# Shaping a minibinder against ThiS

The surface covered here is a stretch of beta sheet, with its neighboring loops and the edge of a helix, on the thiamine biosynthesis protein ThiS from Clostridia. The binder is a helical miniprotein of 84 residues.

Target sequence: MEVTIRATGIVRDYFPPGQDRITVRLDRPLTVKEILVEKLGINPDVLMAVLVDGRYRSRDYVLAGGEEITLVPPLGGG

Starting binder: HVEEMMRRIAQGYRDYLRDPAALERRLALLQRRASGRLARQLYRRLSEFVNANPDRMGEGSPLALFVFRVMSELSQIMDEKAGQ

Co-folded model of the target and the binder:
């Protein structure tokens, strides 16, 4: 199972150079927080918000595969 | 110019409350119309609003969803139209 993660602004710095979208493979259902920390090394607290399939969700939302996740950059990251 | 666009975003939220499909139309208009510089200014203003109103930004809030969807679009515009 897989999820797609999109980032803009300074959050893209956690992605490989030149990429604003990555696919992350899940061995089991994971929360948004778990994916950010374990797969990407992103501190979830730096994000303004997380959107899952265009809906505003907490970092505790459990991902089952097939979701598109959008990371909203932090305040002041101009 | 920024103040006018902020007023239009506020009107967009009121429209969204009546018709959830209006959000997608608002996002499409922003993508077509906003320069990278305008998008950055609007993003900053919306970020200030979020920071000043934490009690209105809870999960499940229609205001939070609307605001964060608009901010996400603006951030994408800033990336795509950098230097415009």

Every structure and binding outcome below comes from prediction, with nothing measured. Each variant is built on the best design so far, called the incumbent, and compared with it. Changed positions always belong to the binder, and target residues are identified as such.

## 1. Y to E at position 43

Y43 lies in helix 3, with unknown contacts because the starting design cannot be placed reliably on the target. Against that baseline, glutamate lowers predicted affinity and is dropped. The variant's placement is also uncertain, so contacts offer no explanation.

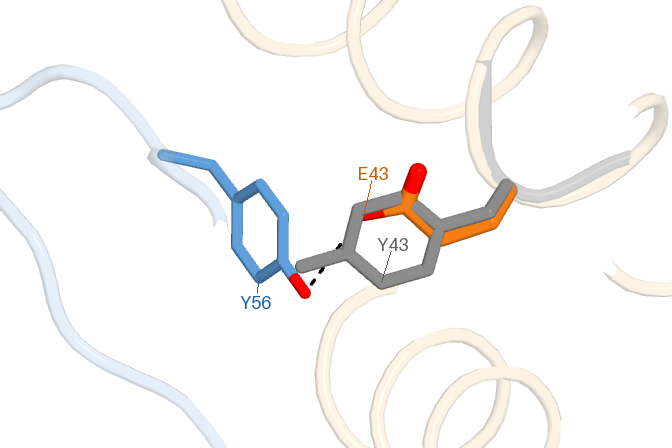
Y to E at position 43 near target Y56, with the old binder laid onto the new pose, the old side chain gray, the new orange and the target blue. Each close-up shows one of several predicted models, with close polar atoms joined by dashes; the text counts only contacts that most of the models share.

## 2. A to Y at position 64

A64, in helix 4, has no assignable partner in the starting design. Tyrosine is predicted to weaken binding, so alanine stays. The added bulk may be hard to accommodate, though there is no dependable pose to check.

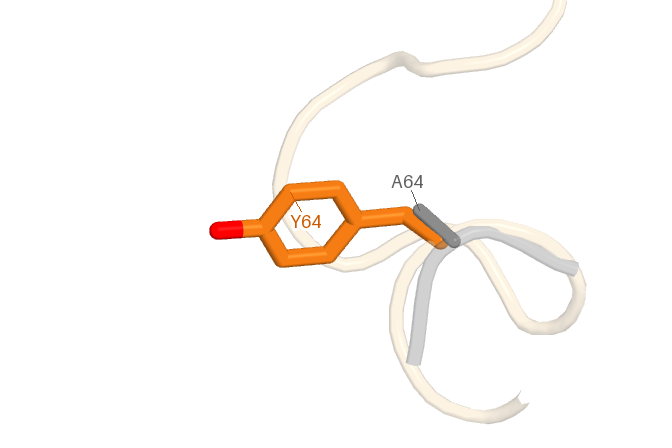
A to Y at position 64, with the old binder laid onto the new pose and no target residue near enough to draw.

## 3. Y to M at position 43

Y43, its contacts unresolved, becomes a flexible, nonpolar methionine. Taken on its own, the change appears to disfavor modelled binding and is discarded. The complex remains too uncertain to show why.

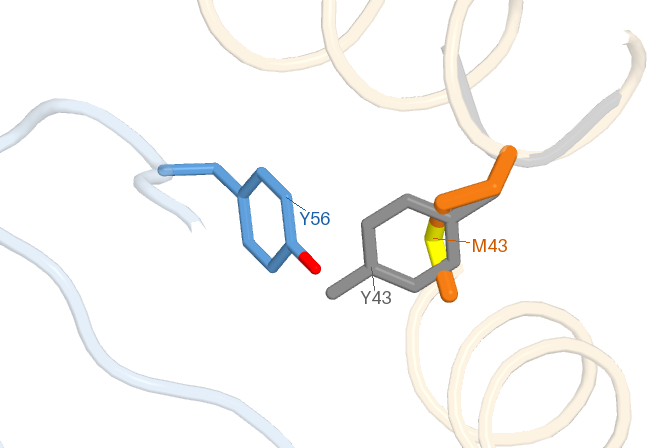
Y to M at position 43 near target Y56, with the old binder superimposed on the new pose.

## 4. E to K at position 48

This change reverses the charge of E48, a helix 3 residue with no established contacts. It leaves predicted binding about the same, and the placement stays uncertain. The starting design remains the incumbent.

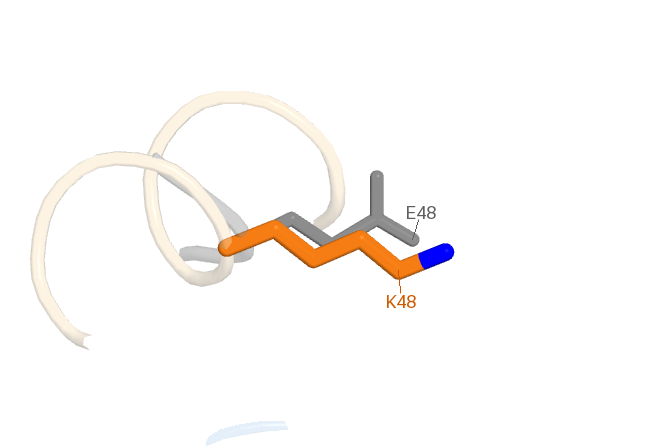
E to K at position 48, with no target residue within drawing range.

## 5. F to Y at position 68

F68, in helix 4 and without known partners, gains a hydroxyl. The variant shows reduced binding in the prediction and is set aside. Neither design docks convincingly enough to suggest a cause.

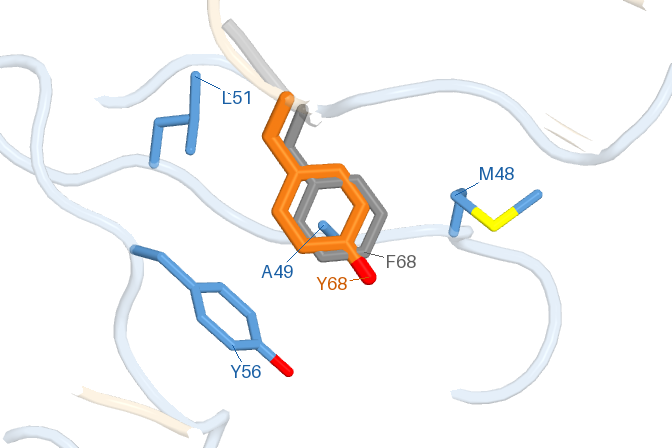
F to Y at position 68, with target M48, A49, L51 and Y56.

## 6. S to T at position 47

S47, in helix 3 and likewise without known partners, gains a methyl group. Predicted affinity increases, and the variant becomes the incumbent.

The binder now has a credible pose, with T47 resting against target M48 and L75. The methyl plausibly gives these nonpolar side chains more surface to meet while adding little bulk.

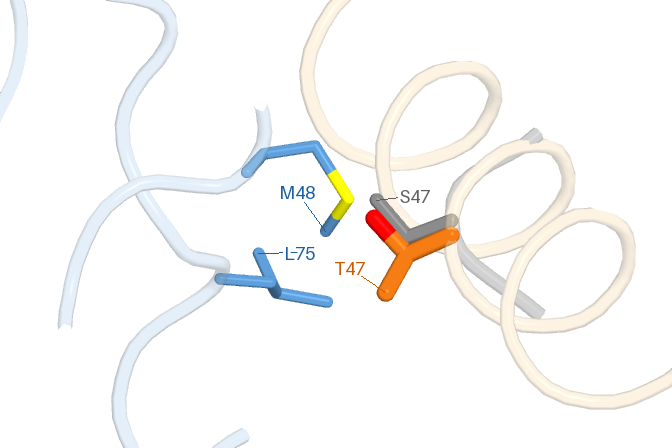
S to T at position 47, with target M48 and L75.

## 7. S to D at position 72

S72, in helix 4, only grazes target L51, T70 and V72. With the incumbent as baseline, aspartate raises predicted affinity and is kept.

D72 forms a salt bridge with target R6 and lies against target T70. Meanwhile, binder T47 loses target L75, and binder R69 loses its packing and backbone hydrogen bond with target G54. The new charge pair probably outweighs these losses.

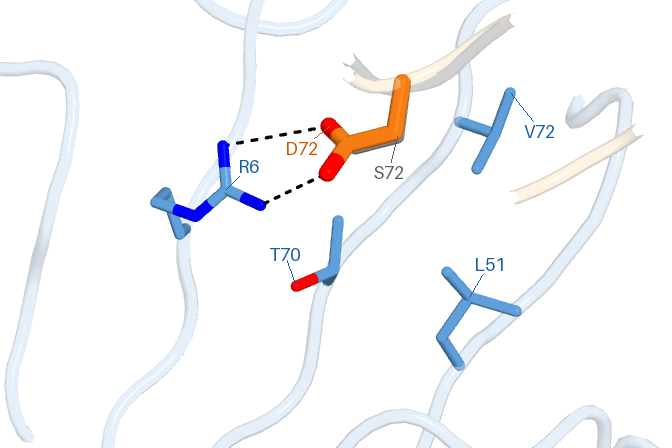
S to D at position 72, with target R6, L51, T70 and V72.

## 8. Q to H at position 76

Q76, one turn further along helix 4, lightly brushes target R6 and T8. Histidine is predicted to weaken binding greatly, so glutamine stays. The variant can no longer be placed reliably. A rigid ring may fit poorly here, but the slight original contacts do not explain so large a loss.

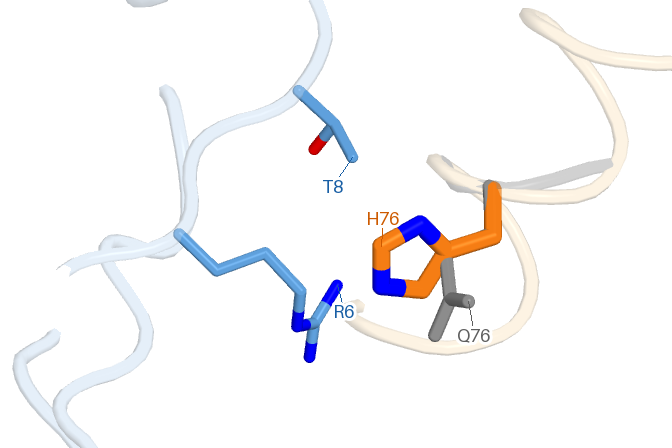
Q to H at position 76 near target R6 and T8, with the variant laid onto the earlier design's pose.

## 9. G to A at position 12 and N to R at position 51

Neither G12 in helix 1 nor N51 in helix 3 touches the target consistently. Taken together, the changes appear to favor modelled binding, and both carry forward.

A12 still has no steady contact, and R51 just reaches target M48. Alanine and arginine generally suit helices better than glycine and asparagine, so the fold may be steadier, but neither change can be credited separately.

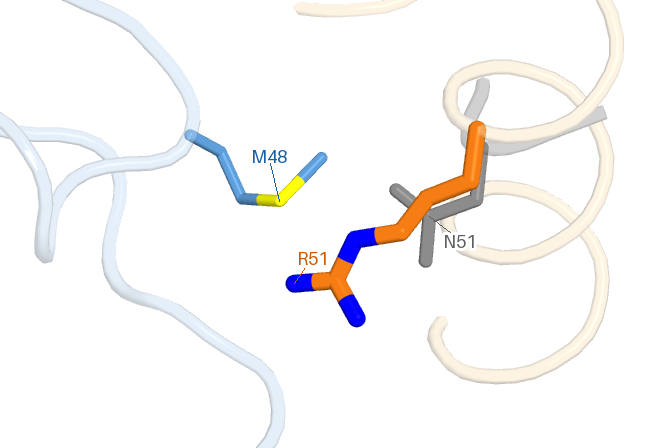
N to R at position 51, with target M48.

## 10. L to Q at position 65

L65, in helix 4, leans on target R55. Glutamine strengthens predicted binding and joins the incumbent.

Q65 keeps that packing and adds hydrogen bonds to the backbone of target G54 and Y56, although binder D72 loses contact with target T70. The amide likely helps by satisfying polar backbone groups in this loop, which a leucine side chain cannot do.

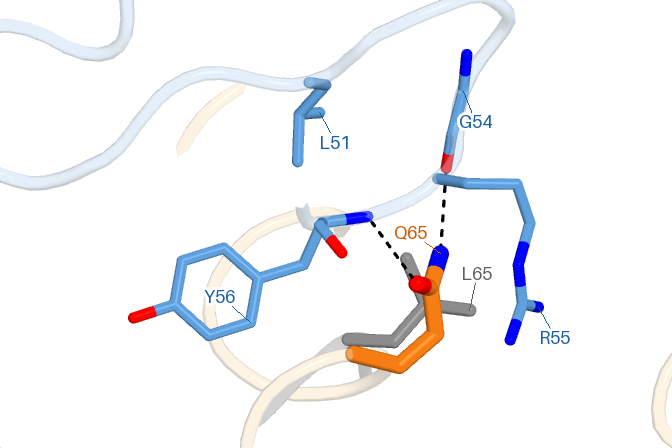
L to Q at position 65, with target L51, G54, R55 and Y56.

## 11. R to P at position 44 and Q to M at position 65

R44, in helix 3, lies against target L75, while Q65 engages the target loop from G54 to Y56. The variant shows sharply reduced binding in the prediction, and neither change is kept.

P44 has no steady contact, and M65 retains packing with target R55 but no hydrogen bonds. New contacts elsewhere, with target L51 and G76, do not compensate. Proline may distort the helix and methionine lacks the amide, so either or both could be responsible.

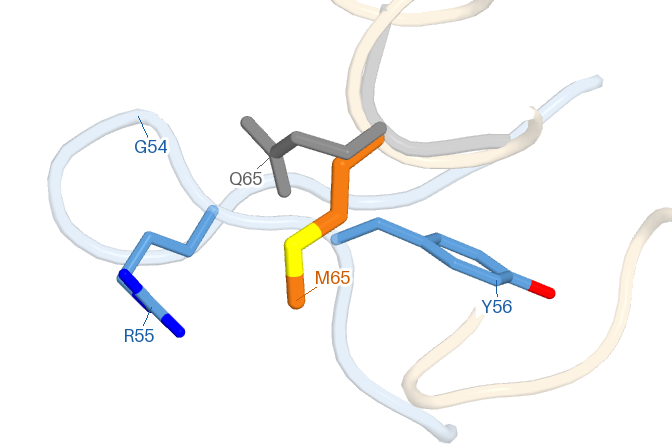
Q to M at position 65, with target G54, R55 and Y56.

## 12. A to I at position 64

In the incumbent, A64 sits against target Y56. With isoleucine, predicted affinity decreases steeply, so alanine stays.

I64 still meets target Y56. Its neighbor Q65 now packs there too, but loses its hydrogen bond to target G54. The larger, branched side chain probably disturbs the fit between helix and loop.

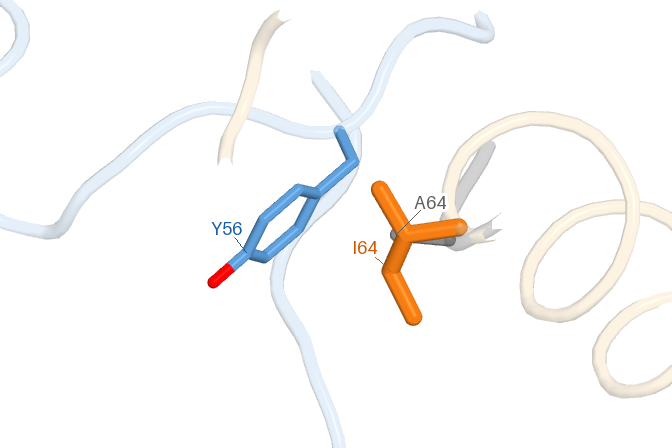
A to I at position 64, with target Y56.

## 13. A to V at position 64 and S to N at position 75

A64 touches target Y56, while S75, also in helix 4, hydrogen-bonds to target T8 and contacts target P73. Relative to the incumbent, the pair greatly lowers predicted affinity and is rejected.

No dependable pose remains. Both changes enlarge small interface residues, which suggests crowding, but their effects cannot be separated.

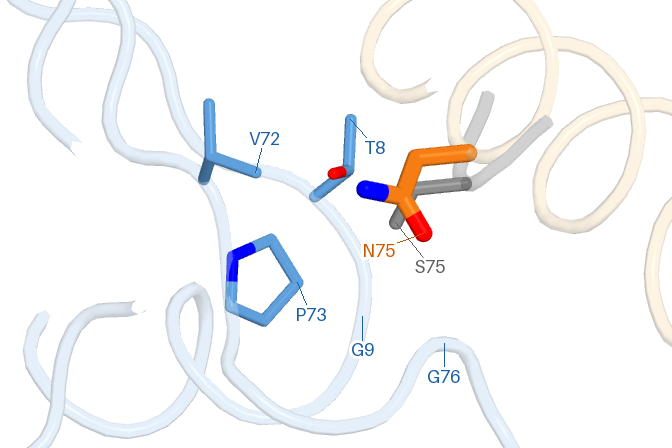
S to N at position 75, with target T8, G9, V72, P73 and G76.

## 14. Q to D at position 31

Q31, in helix 2, makes no lasting contact with the target. Aspartate is predicted to weaken binding and is dropped. D31 makes none either, so the effect may be indirect, perhaps reflecting aspartate's low preference for helices.

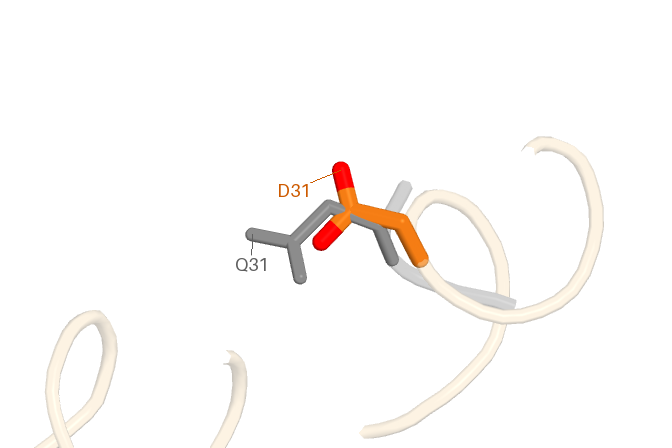
Q to D at position 31, with no target residue close enough to draw.

## 15. F to Y at position 68

F68 now nestles against target M48, A49 and Y56. Taken on its own, tyrosine appears roughly neutral for modelled binding, and the incumbent keeps phenylalanine.

Y68 has the same partners, suggesting that the ring does the work. The same change is unfavorable in the starting design, so its effect depends on the surrounding sequence.

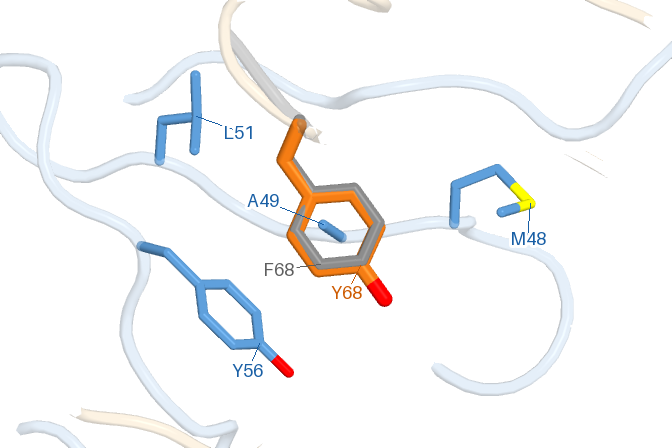
F to Y at position 68, beside target M48, A49, L51 and Y56.

## 16. Y to F at position 43

Y43 now lies against target P73 and L75 and hydrogen-bonds to that proline's backbone. Removing its hydroxyl leaves predicted binding essentially unchanged, so tyrosine stays.

F43 contacts target P73, P74 and L75, and binder D72 gains contact with target L51. The hydrogen bond seems dispensable, or else the added packing offsets its loss.

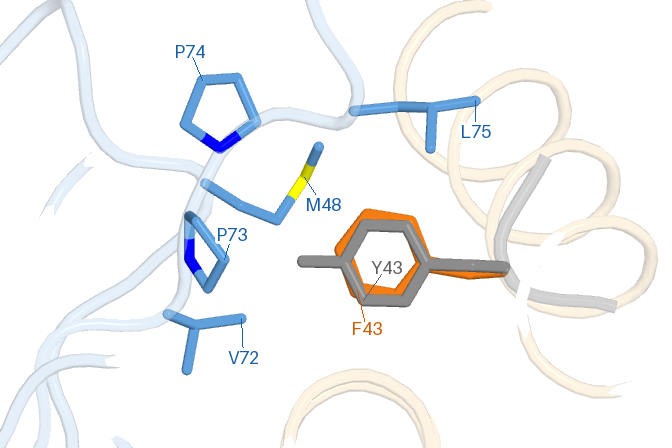
Y to F at position 43, with target M48, V72, P73, P74 and L75.

## 17. R to Q at position 40 and Y to E at position 43

R40, in helix 3, skims target G78, while Y43 covers target P73 and L75. The variant shows much weaker computed binding and is discarded.

Q40 packs against target G78. E43 touches target L75 and hydrogen-bonds to the backbone of target G76, but loses target P73. Loss of the ring is a plausible cause, consistent with the other changes at position 43, though Q40 may contribute.

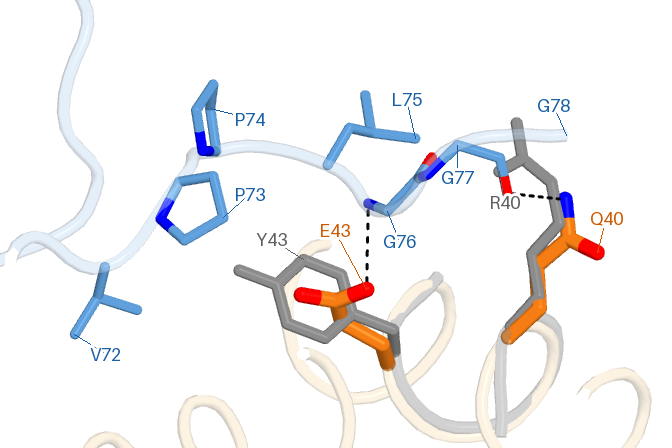
R to Q at position 40 and Y to E at position 43, with target V72 through G78.

## 18. R to M at position 26

R26, in helix 2, has no consistent target contact. With methionine, predicted affinity increases, and the variant becomes the incumbent.

M26 has no steady contact either, but binder R69 regains its packing against target G54. A subtle adjustment of the helices is possible, though the contacts do not establish a cause.

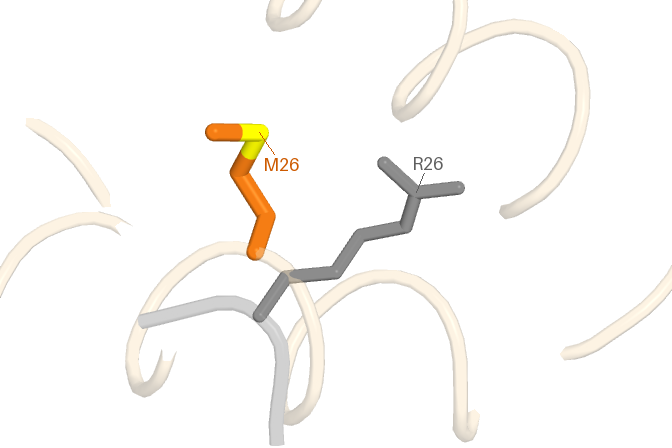
R to M at position 26, with no target residue near enough to show.

## 19. A to E at position 64

A64, resting against target Y56, becomes a longer, charged glutamate. Against the incumbent, this sharply lowers predicted affinity, and alanine stays.

E64 still touches target Y56, but binder V50 loses target M48, and the binder's loop residues M57 and E59 lose their hydrogen bonds to target Y56 and S58, respectively. As with isoleucine, extra bulk seems to disrupt the surrounding contacts.

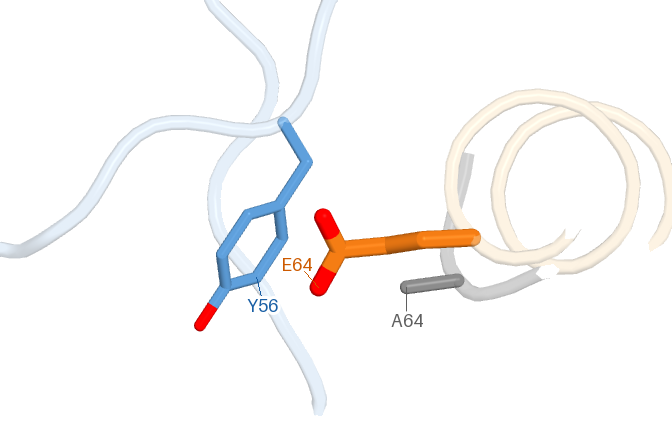
A to E at position 64, with target Y56.

## The best design and what ThiS wants

Variant 18 is the overall best, with a confidently modelled interface and far better predicted binding than the start. It carries G to A at position 12, R to M at 26, S to T at 47, N to R at 51, L to Q at 65 and S to D at 72.

Final binder: HVEEMMRRIAQAYRDYLRDPAALERMLALLQRRASGRLARQLYRRLTEFVRANPDRMGEGSPLAQFVFRVMDELSQIMDEKAGQ

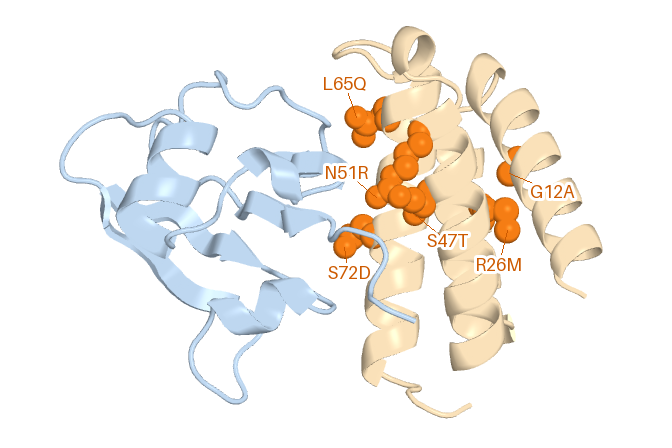
The whole final complex, with the target pale blue, the binder pale orange and side chains that differ from the start as orange spheres.

The predictions favor a close-fitting nonpolar center. That means an aromatic ring at binder position 43 against target P73 and L75, and another at 68 against target M48, A49 and Y56. Once the pose is established, either F or Y serves. Threonine at 47 meets target M48 alongside binder V50 and M71, and a small alanine at 64 suits target Y56.

Around this center, they favor matched polar groups: glutamine at 65 for the target's loop backbone and aspartate at 72 for target R6. Binder S75 bonds to target T8, binder D79 pairs with target R12, and binder M57 and E59 hold the target's Y56 to S58 stretch, though none of these is tested alone. Away from the main contacts, the predictions prefer M26 and the A12 and R51 combination.

They argue against enlarging position 64, removing the ring at 43, and placing histidine at 76 or aspartate at 31. Proline at 44, methionine at 65 and asparagine at 75 also warrant caution, although the evidence against them comes only from paired changes.